Biochemist: The target is an archaeal polymerase nucleotidyl transferase domain-containing protein.

Target sequence: MKSKKSVETDIIKKQVNKILQDLGTSAQKIILFGSRARKDFTPLSDYDVLIITEKPFEINKKMSISKNIRQYLAHLGLDVDVTIKSVNEVNILKDKPGSIVRNALKEGIAL

Starting minibinder: PRYLYKFKDPRDLYQYAQQVATTIEQYRLAKSIYYTFRELRREERAGGRGSRARRRVLRRRLRALRRRLAAAI

The predicted pose of the binder on its target:
Amino acid sequence: MKSKKSVETDIIKKQVNKILQDLGTSAQKIILFGSRARKDFTPLSDYDVLIITEKPFEINKKMSISKNIRQYLAHLGLDVDVTIKSVNEVNILKDKPGSIVRNALKEGIAL
Amino acid sequence: PRYLYKFKDPRDLYQYAQQVATTIEQYRLAKSIYYTFRELRREERAGGRGSRARRRVLRRRLRALRRRLAAAI
């Protein structure tokens, strides 16, 4: 029972970083959460990924980024769901019960 | 919530909802819409008599999920 990181999560990390780098930015943190992080997944389970960025993006840009990541990784056989939050959004949500950010920070695995 | 009426294509609705979600419930609803839509598309491509009943159930489920999402965000 070694590192929770795998070949699949390394690929996810690389692709996220590549796409953000092409946009002239970077992720402050990339967090795997959901069933893959809790270790209660099946082979058909998706990967739930929170990307924390320094600056905010407009909703249409968030949708474009997440679509590109999902499409690329789908060609490799990986179902990945991406949500993008800025540091400011994280600061607002991190202590709210039921928030996706609080849950990801509690159960998640930094990639 | 006003932007939900703009997303008649469940794929666009899913992508939008996934990014605006702040709660686990909202996030899970967005995923349910996407996977229900994928299942419906699969049934539509398959066709046939048995598929008609399943397509009807899936369309009803999508409508209910959209209403739940609109109430949640």

Structural biologist: Every structure and binding outcome here is computed rather than measured.

Biochemist: What does Ser32Ala + Tyr34Arg do? Both sit in binder helix 3, without steady target contacts.

Structural biologist: It ranks higher and becomes the reference for comparison. Ala32 makes no steady contact, while Arg34 forms salt bridges with target Asp46, Asp79 and Asp81, though near the like-charged Arg70. Positive charge plausibly suits this acidic patch, but neither substitution is tested alone.

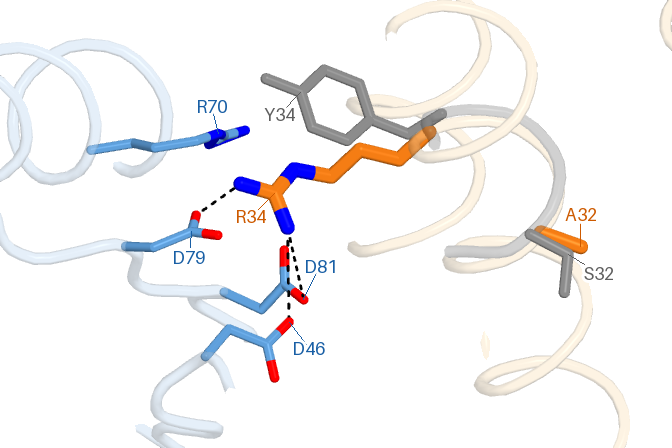
Tyr34Arg and Ser32Ala near target Asp46, Arg70, Asp79 and Asp81, with old side chains gray, new ones orange and target residues blue. Each close-up shows one of several predicted models, with close polar atoms joined by dashes; a bond that most other predictions lack is treated as absent in the text.

Biochemist: And Asp12Glu + Tyr16Lys + Ala21Ile + Arg38Leu? In helix 2, Asp12 grazes target Met63 and Tyr16 lies against Ile59 and Met63. Loop residue Ala21 hydrogen-bonds through its backbone to target Lys85, and Arg38 in helix 3 pairs with Asp79.

Structural biologist: That comes out far behind in the prediction. The first three positions keep their contacts, but Leu38 loses the salt bridge. Lys16 also brings charge to a hydrophobic surface, which may contribute.

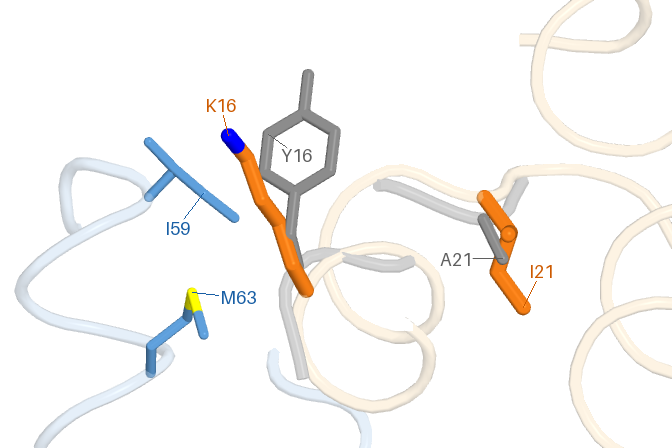
Tyr16Lys and Ala21Ile with target Ile59 and Met63.

Biochemist: What about Tyr14Trp + Thr22Met + Ile24Trp + Arg34Leu? Tyr14 brushes target Arg70, and Arg34 bridges the aspartates. Loop residue Thr22 touches target Leu93, Ile24 in helix 3 touches Gly98, Ile100 and Asn103, and their backbones bond to Ile100 and Gly98 respectively.

Structural biologist: It ranks lower. Trp14 rests on target Arg70, Met22 keeps the old contacts and Trp24 reaches Phe33, but binder positions 34 and 38 lose their salt bridges. Added bulk may not repay those losses.

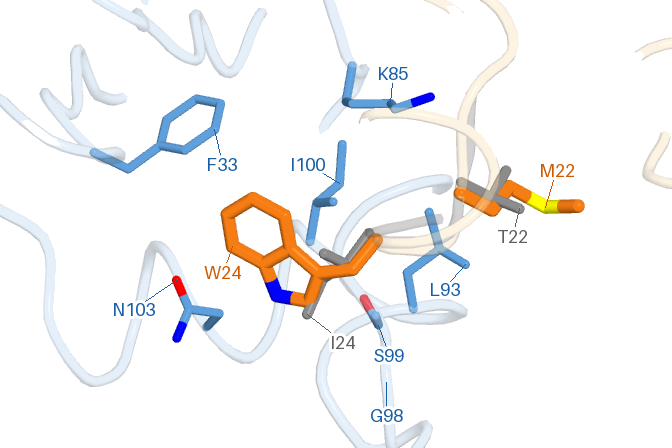
Ile24Trp and Thr22Met with target Phe33, Leu93, Gly98, Ile100 and Asn103.

Biochemist: Take Ile24Val alone, at that contact with target Gly98, Ile100 and Asn103.

Structural biologist: It is predicted to be harmless, and the reference stands. Valine stops packing against Gly98 but keeps the rest, including the backbone bond, so isoleucine's extra carbon seems dispensable.

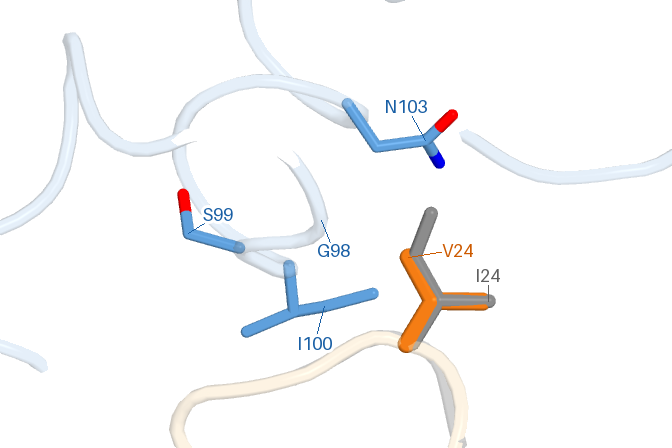
Ile24Val beside target Gly98, Ser99, Ile100 and Asn103.

Biochemist: How about Gln15Asp + Gln18Glu + Gln19Leu + Lys31Glu? Along helix 2, Gln15 touches target Met63 and Lys67, and Gln18 bonds to Arg70 and Asp81. Gln19 lies against target Ile59, Lys62 and Met63, hydrogen-bonding to Ser66, Lys85 and the Val82 and Ile84 backbone. Lys31, in helix 3, bridges target Asp46, Asp48 and Asp81.

Structural biologist: This is expected to reduce affinity greatly, and the binder shifts. Asp15 pairs with target Arg70, but Leu19 loses every hydrogen bond, and Glu18 and Glu31 only graze the target. The aspartates probably repel the glutamates.

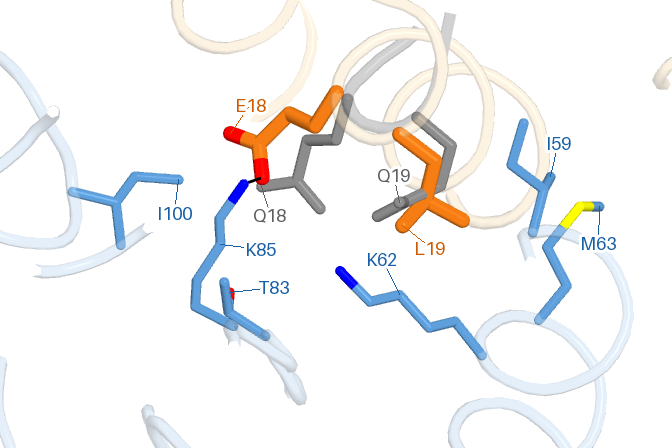
Gln19Leu and Gln18Glu near target Ile59, Lys62, Met63 and Thr83, with the old binder laid onto the new pose.

Biochemist: And Ile24Val + Arg34Leu, changing the target Ile100 contact and the arginine facing the aspartates?

Structural biologist: It ranks about level, so the reference stays. Val24 behaves as before, and Leu34 has no steady contact. Arg34's salt bridges therefore look dispensable here, which cautions against crediting them with the first gain.

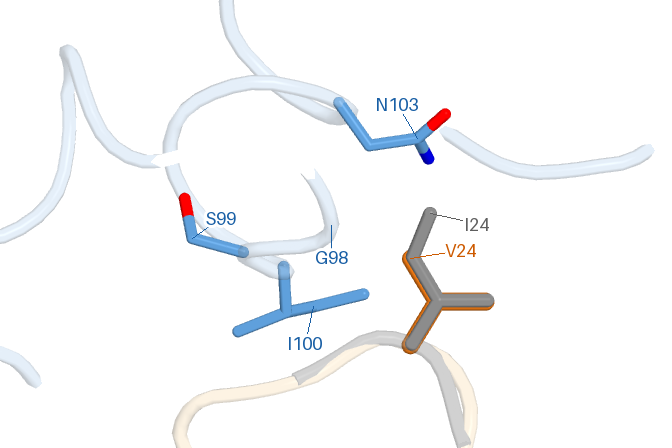
Ile24Val with target Gly98, Ser99, Ile100 and Asn103.

Biochemist: Consider Ala21Leu + Ile24Ala + Arg34Val + Arg38Tyr. The first two bond to target Lys85 and Gly98, and both arginines pair with Asp79.

Structural biologist: It ranks far lower, with no reliable placement on the target. Shrinking residue 24 while removing both charges may weaken two patches at once.

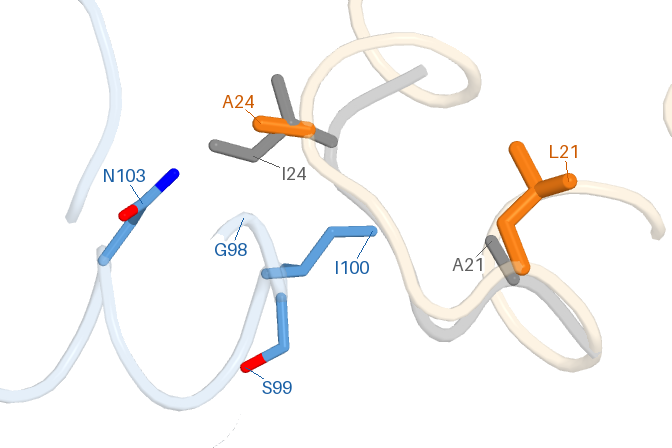
Ile24Ala and Ala21Leu with target Gly98, Ser99, Ile100 and Asn103.

Biochemist: What of Tyr14Gln + Ala21Gly + Tyr27Glu + Lys31Ala? Tyr14, Ala21 and Lys31 meet target Arg70, Lys85 and the aspartates respectively. Tyr27, in helix 3, lies against target Phe33, Asp48 and Ile100, hydrogen-bonding to Asp48.

Structural biologist: It is predicted to be very harmful, and the binding geometry is uncertain. Trading a ring for an acid near target Asp48, while removing the lysine's charge, is a plausible cause.

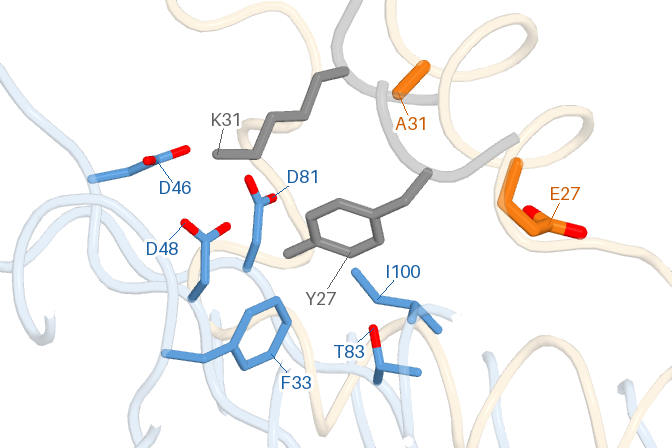
Tyr27Glu and Lys31Ala laid onto the earlier design's pose, near target Phe33, Asp46, Asp48 and Asp81.

Biochemist: And Gln19Glu + Tyr27His + Tyr35Phe + Arg38Asp? Gln19 holds its hydrogen-bond network, while Tyr27, Tyr35 and Arg38 engage target Asp48, Asp46 and Asp79 respectively.

Structural biologist: The prediction puts it far behind. His27 keeps the Asp48 bond, but Glu19 loses target Met63 and Val82, and Phe35 and Asp38 make no steady contact. Binder Lys31 also loses its Asp81 bridge. Added negative charge probably suits this surface poorly.

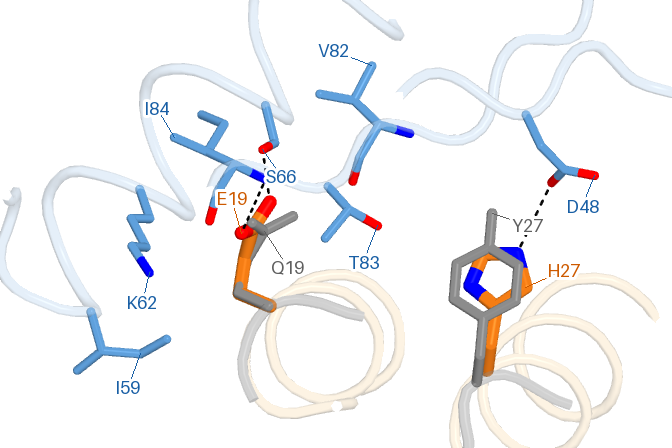
Gln19Glu and Tyr27His with target Asp48, Lys62, Ser66, Val82 and Ile84.

Biochemist: What happens with Gln15Ala + Ile24Val, where the old residues touch target Met63 and Lys67, and Gly98, Ile100 and Asn103?

Structural biologist: The ranking hardly moves, and the reference is unchanged. Ala15 keeps only Met63 and Val24 behaves as before, suggesting the Lys67 contact matters little.

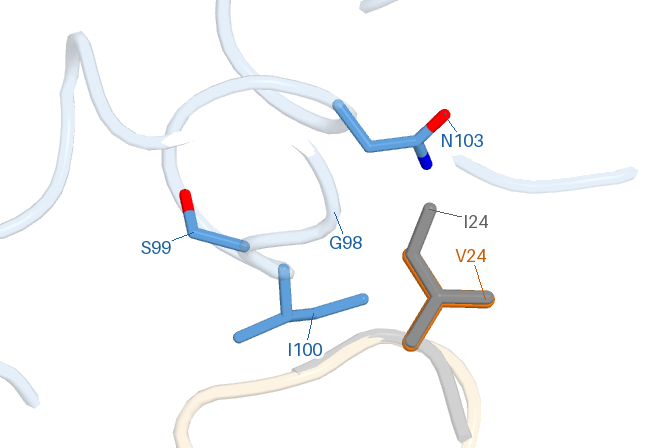
Ile24Val near target Gly98, Ser99, Ile100 and Asn103.

Biochemist: And Gln15Ala + Ala17Gly + Ile24Val + Leu29Ile? That is the same pair, plus residues in helices 2 and 3 without steady target contacts.

Structural biologist: This is expected to enhance affinity and becomes the reference. Gly17 and Ile29 still make no steady contact, but binder Gln18 and Tyr27 now reach target Thr83. Since the pair alone is neutral, one or both additions may adjust how the helices sit.

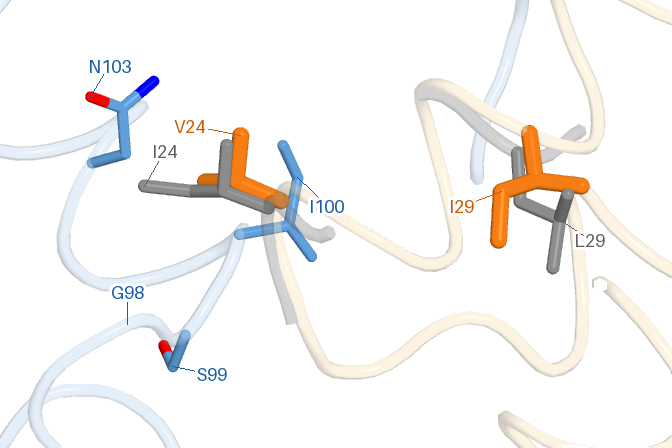
Ile24Val and Leu29Ile with target Gly98, Ser99, Ile100 and Asn103.

Biochemist: What about Lys31Phe? The lysine now bridges target Asp46 and Asp48 and lies against Asp81.

Structural biologist: It is predicted to be harmful. Phe31 merely rests on Asp46, and binder Tyr35 loses its hydrogen bond there. This single substitution suggests the site needs a charge that a ring cannot supply.

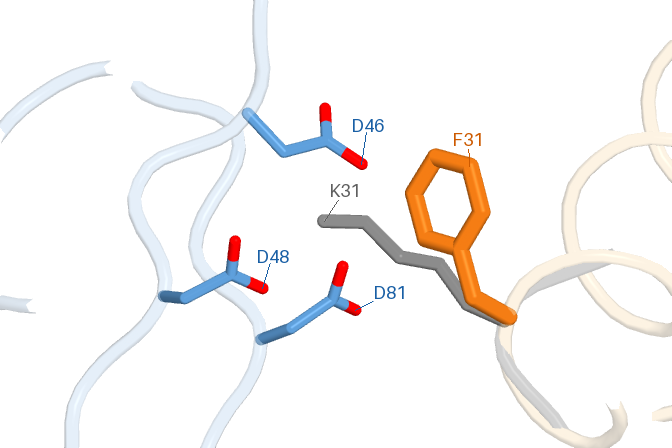
Lys31Phe among target Asp46, Asp48 and Asp81.

Biochemist: Take Ala15Ile + Thr23Leu + Val24Trp + Tyr35Asn. Ala15 grazes target Met63 and Arg70, and loop residue Thr23 skims Gly98 to Ile100. Val24 touches target Ile100 and Asn103, and Tyr35 bonds to Asp46.

Structural biologist: It ranks much lower. The binder moves, none of the four keeps a steady contact, and Gln19 loses target Met63 and Ser66. Crowding is possible, though tryptophan at 24 stays in contact in an earlier variant.

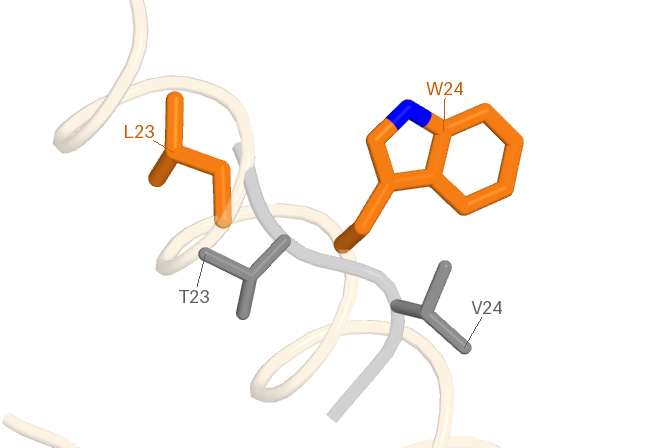
Val24Trp and Thr23Leu, with the old binder laid onto the new pose and no target residue near enough to draw.

Biochemist: And Thr22Phe + Val24Thr? These touch target Leu93, and Ile100 and Asn103, with backbone bonds to Ile100 and Gly98.

Structural biologist: The pair comes out far behind in the prediction, without a trustworthy binding arrangement. Phenylalanine may crowd the loop, or threonine may be too polar beside target Ile100.

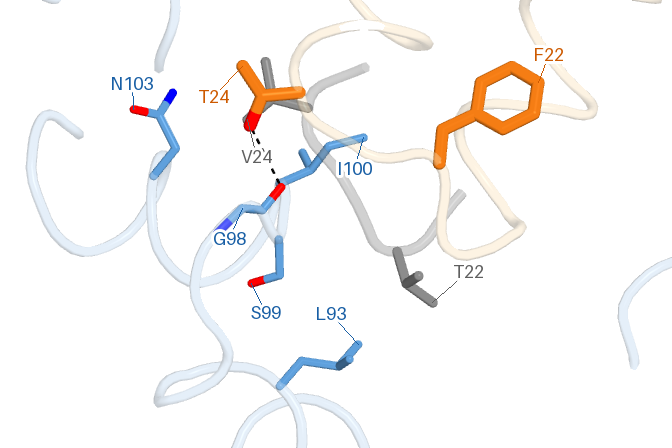
Val24Thr and Thr22Phe with target Leu93, Gly98, Ile100 and Asn103.

Biochemist: How does Gln19Arg + Tyr27Glu + Lys31Arg + Arg34Ala fare? Gln19 bonds to target Ser66 and the nearby strand, Tyr27 lies against Phe33, Asp48, Thr83 and Ile100, and the other two bridge aspartates.

Structural biologist: Predicted affinity falls sharply, and the binder's position is unresolved. Arginine may not fit glutamine's site, and Glu27 could again repel target Asp48.

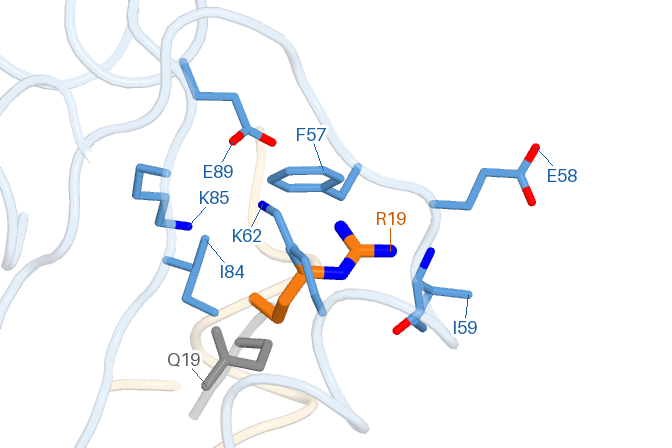
Gln19Arg near target Ile59, Lys62, Ile84 and Lys85.

Biochemist: What does Gln18Asn do? The glutamine bonds to target Asp81 and, through its backbone, to Thr83.

Structural biologist: It is predicted to be helpful and becomes the reference. Asn18 bonds only to Thr83, while binder Tyr14 now bonds to target Asp81 and lies against Arg70. The shorter side chain may make room for the tyrosine, apparently outweighing Arg34's lost Asp46 bridge and Tyr27's lost Thr83 contact.

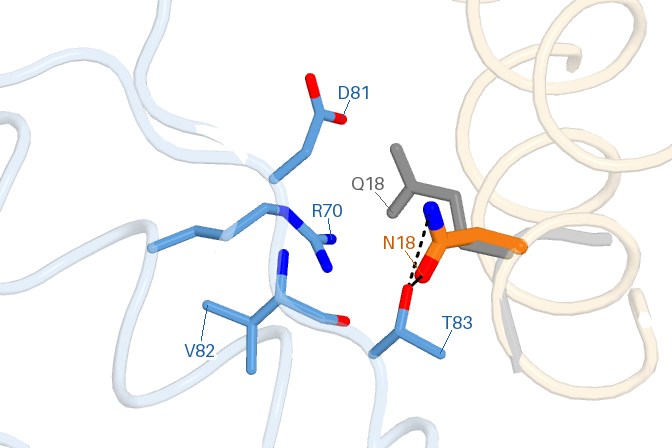
Gln18Asn with target Arg70, Asp81, Val82 and Thr83.

Biochemist: And Tyr35Ala, where the tyrosine hydrogen-bonds to target Asp46?

Structural biologist: It is predicted to be harmless, but is not carried forward. Ala35 has no steady contact, so that bond seems to add little.

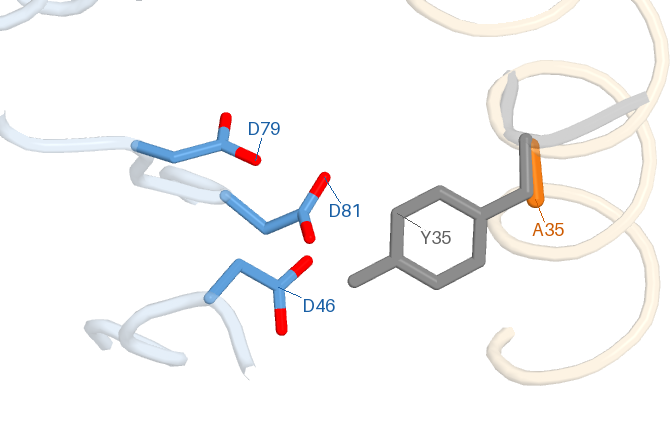
Tyr35Ala near target Asp46, Asp79 and Asp81.

Biochemist: Which design is best overall?

Structural biologist: The one carrying Gln15Ala + Ala17Gly + Gln18Asn + Ile24Val + Leu29Ile + Ser32Ala + Tyr34Arg. It ranks far above the start, with a confidently predicted interface.

Its sequence: PRYLYKFKDPRDLYAYGNQVATTVEQYRIAKAIRYTFRELRREERAGGRGSRARRRVLRRRLRALRRRLAAAI

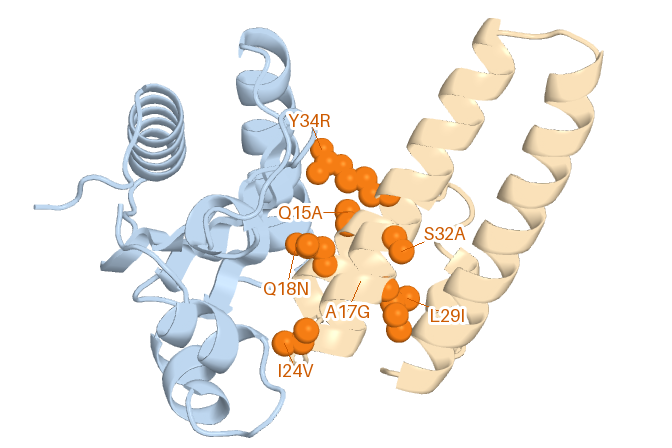
The final complex, with the target pale blue, the binder pale orange and side chains differing from the start as orange spheres.

Biochemist: So what does this target want from a binder?

Structural biologist: The predictions favor Lys31 facing the target's aspartates, and a short amide at binder position 18, with Tyr14 reaching Asp81. They also favor keeping Gln19's hydrogen bonds, Tyr27's ring against target Phe33 and Asp48, and Tyr16 over Ile59 and Met63, although these three change only in combinations. Binder residues 21, 22 and 24 supply backbone bonds, with valine or isoleucine suiting 24. Arg38 looks worth keeping, while positions 15, 34 and 35 are more forgiving. The predictions disfavor acids facing the aspartates, a ring at 31, and combinations that add bulk at 21 to 24.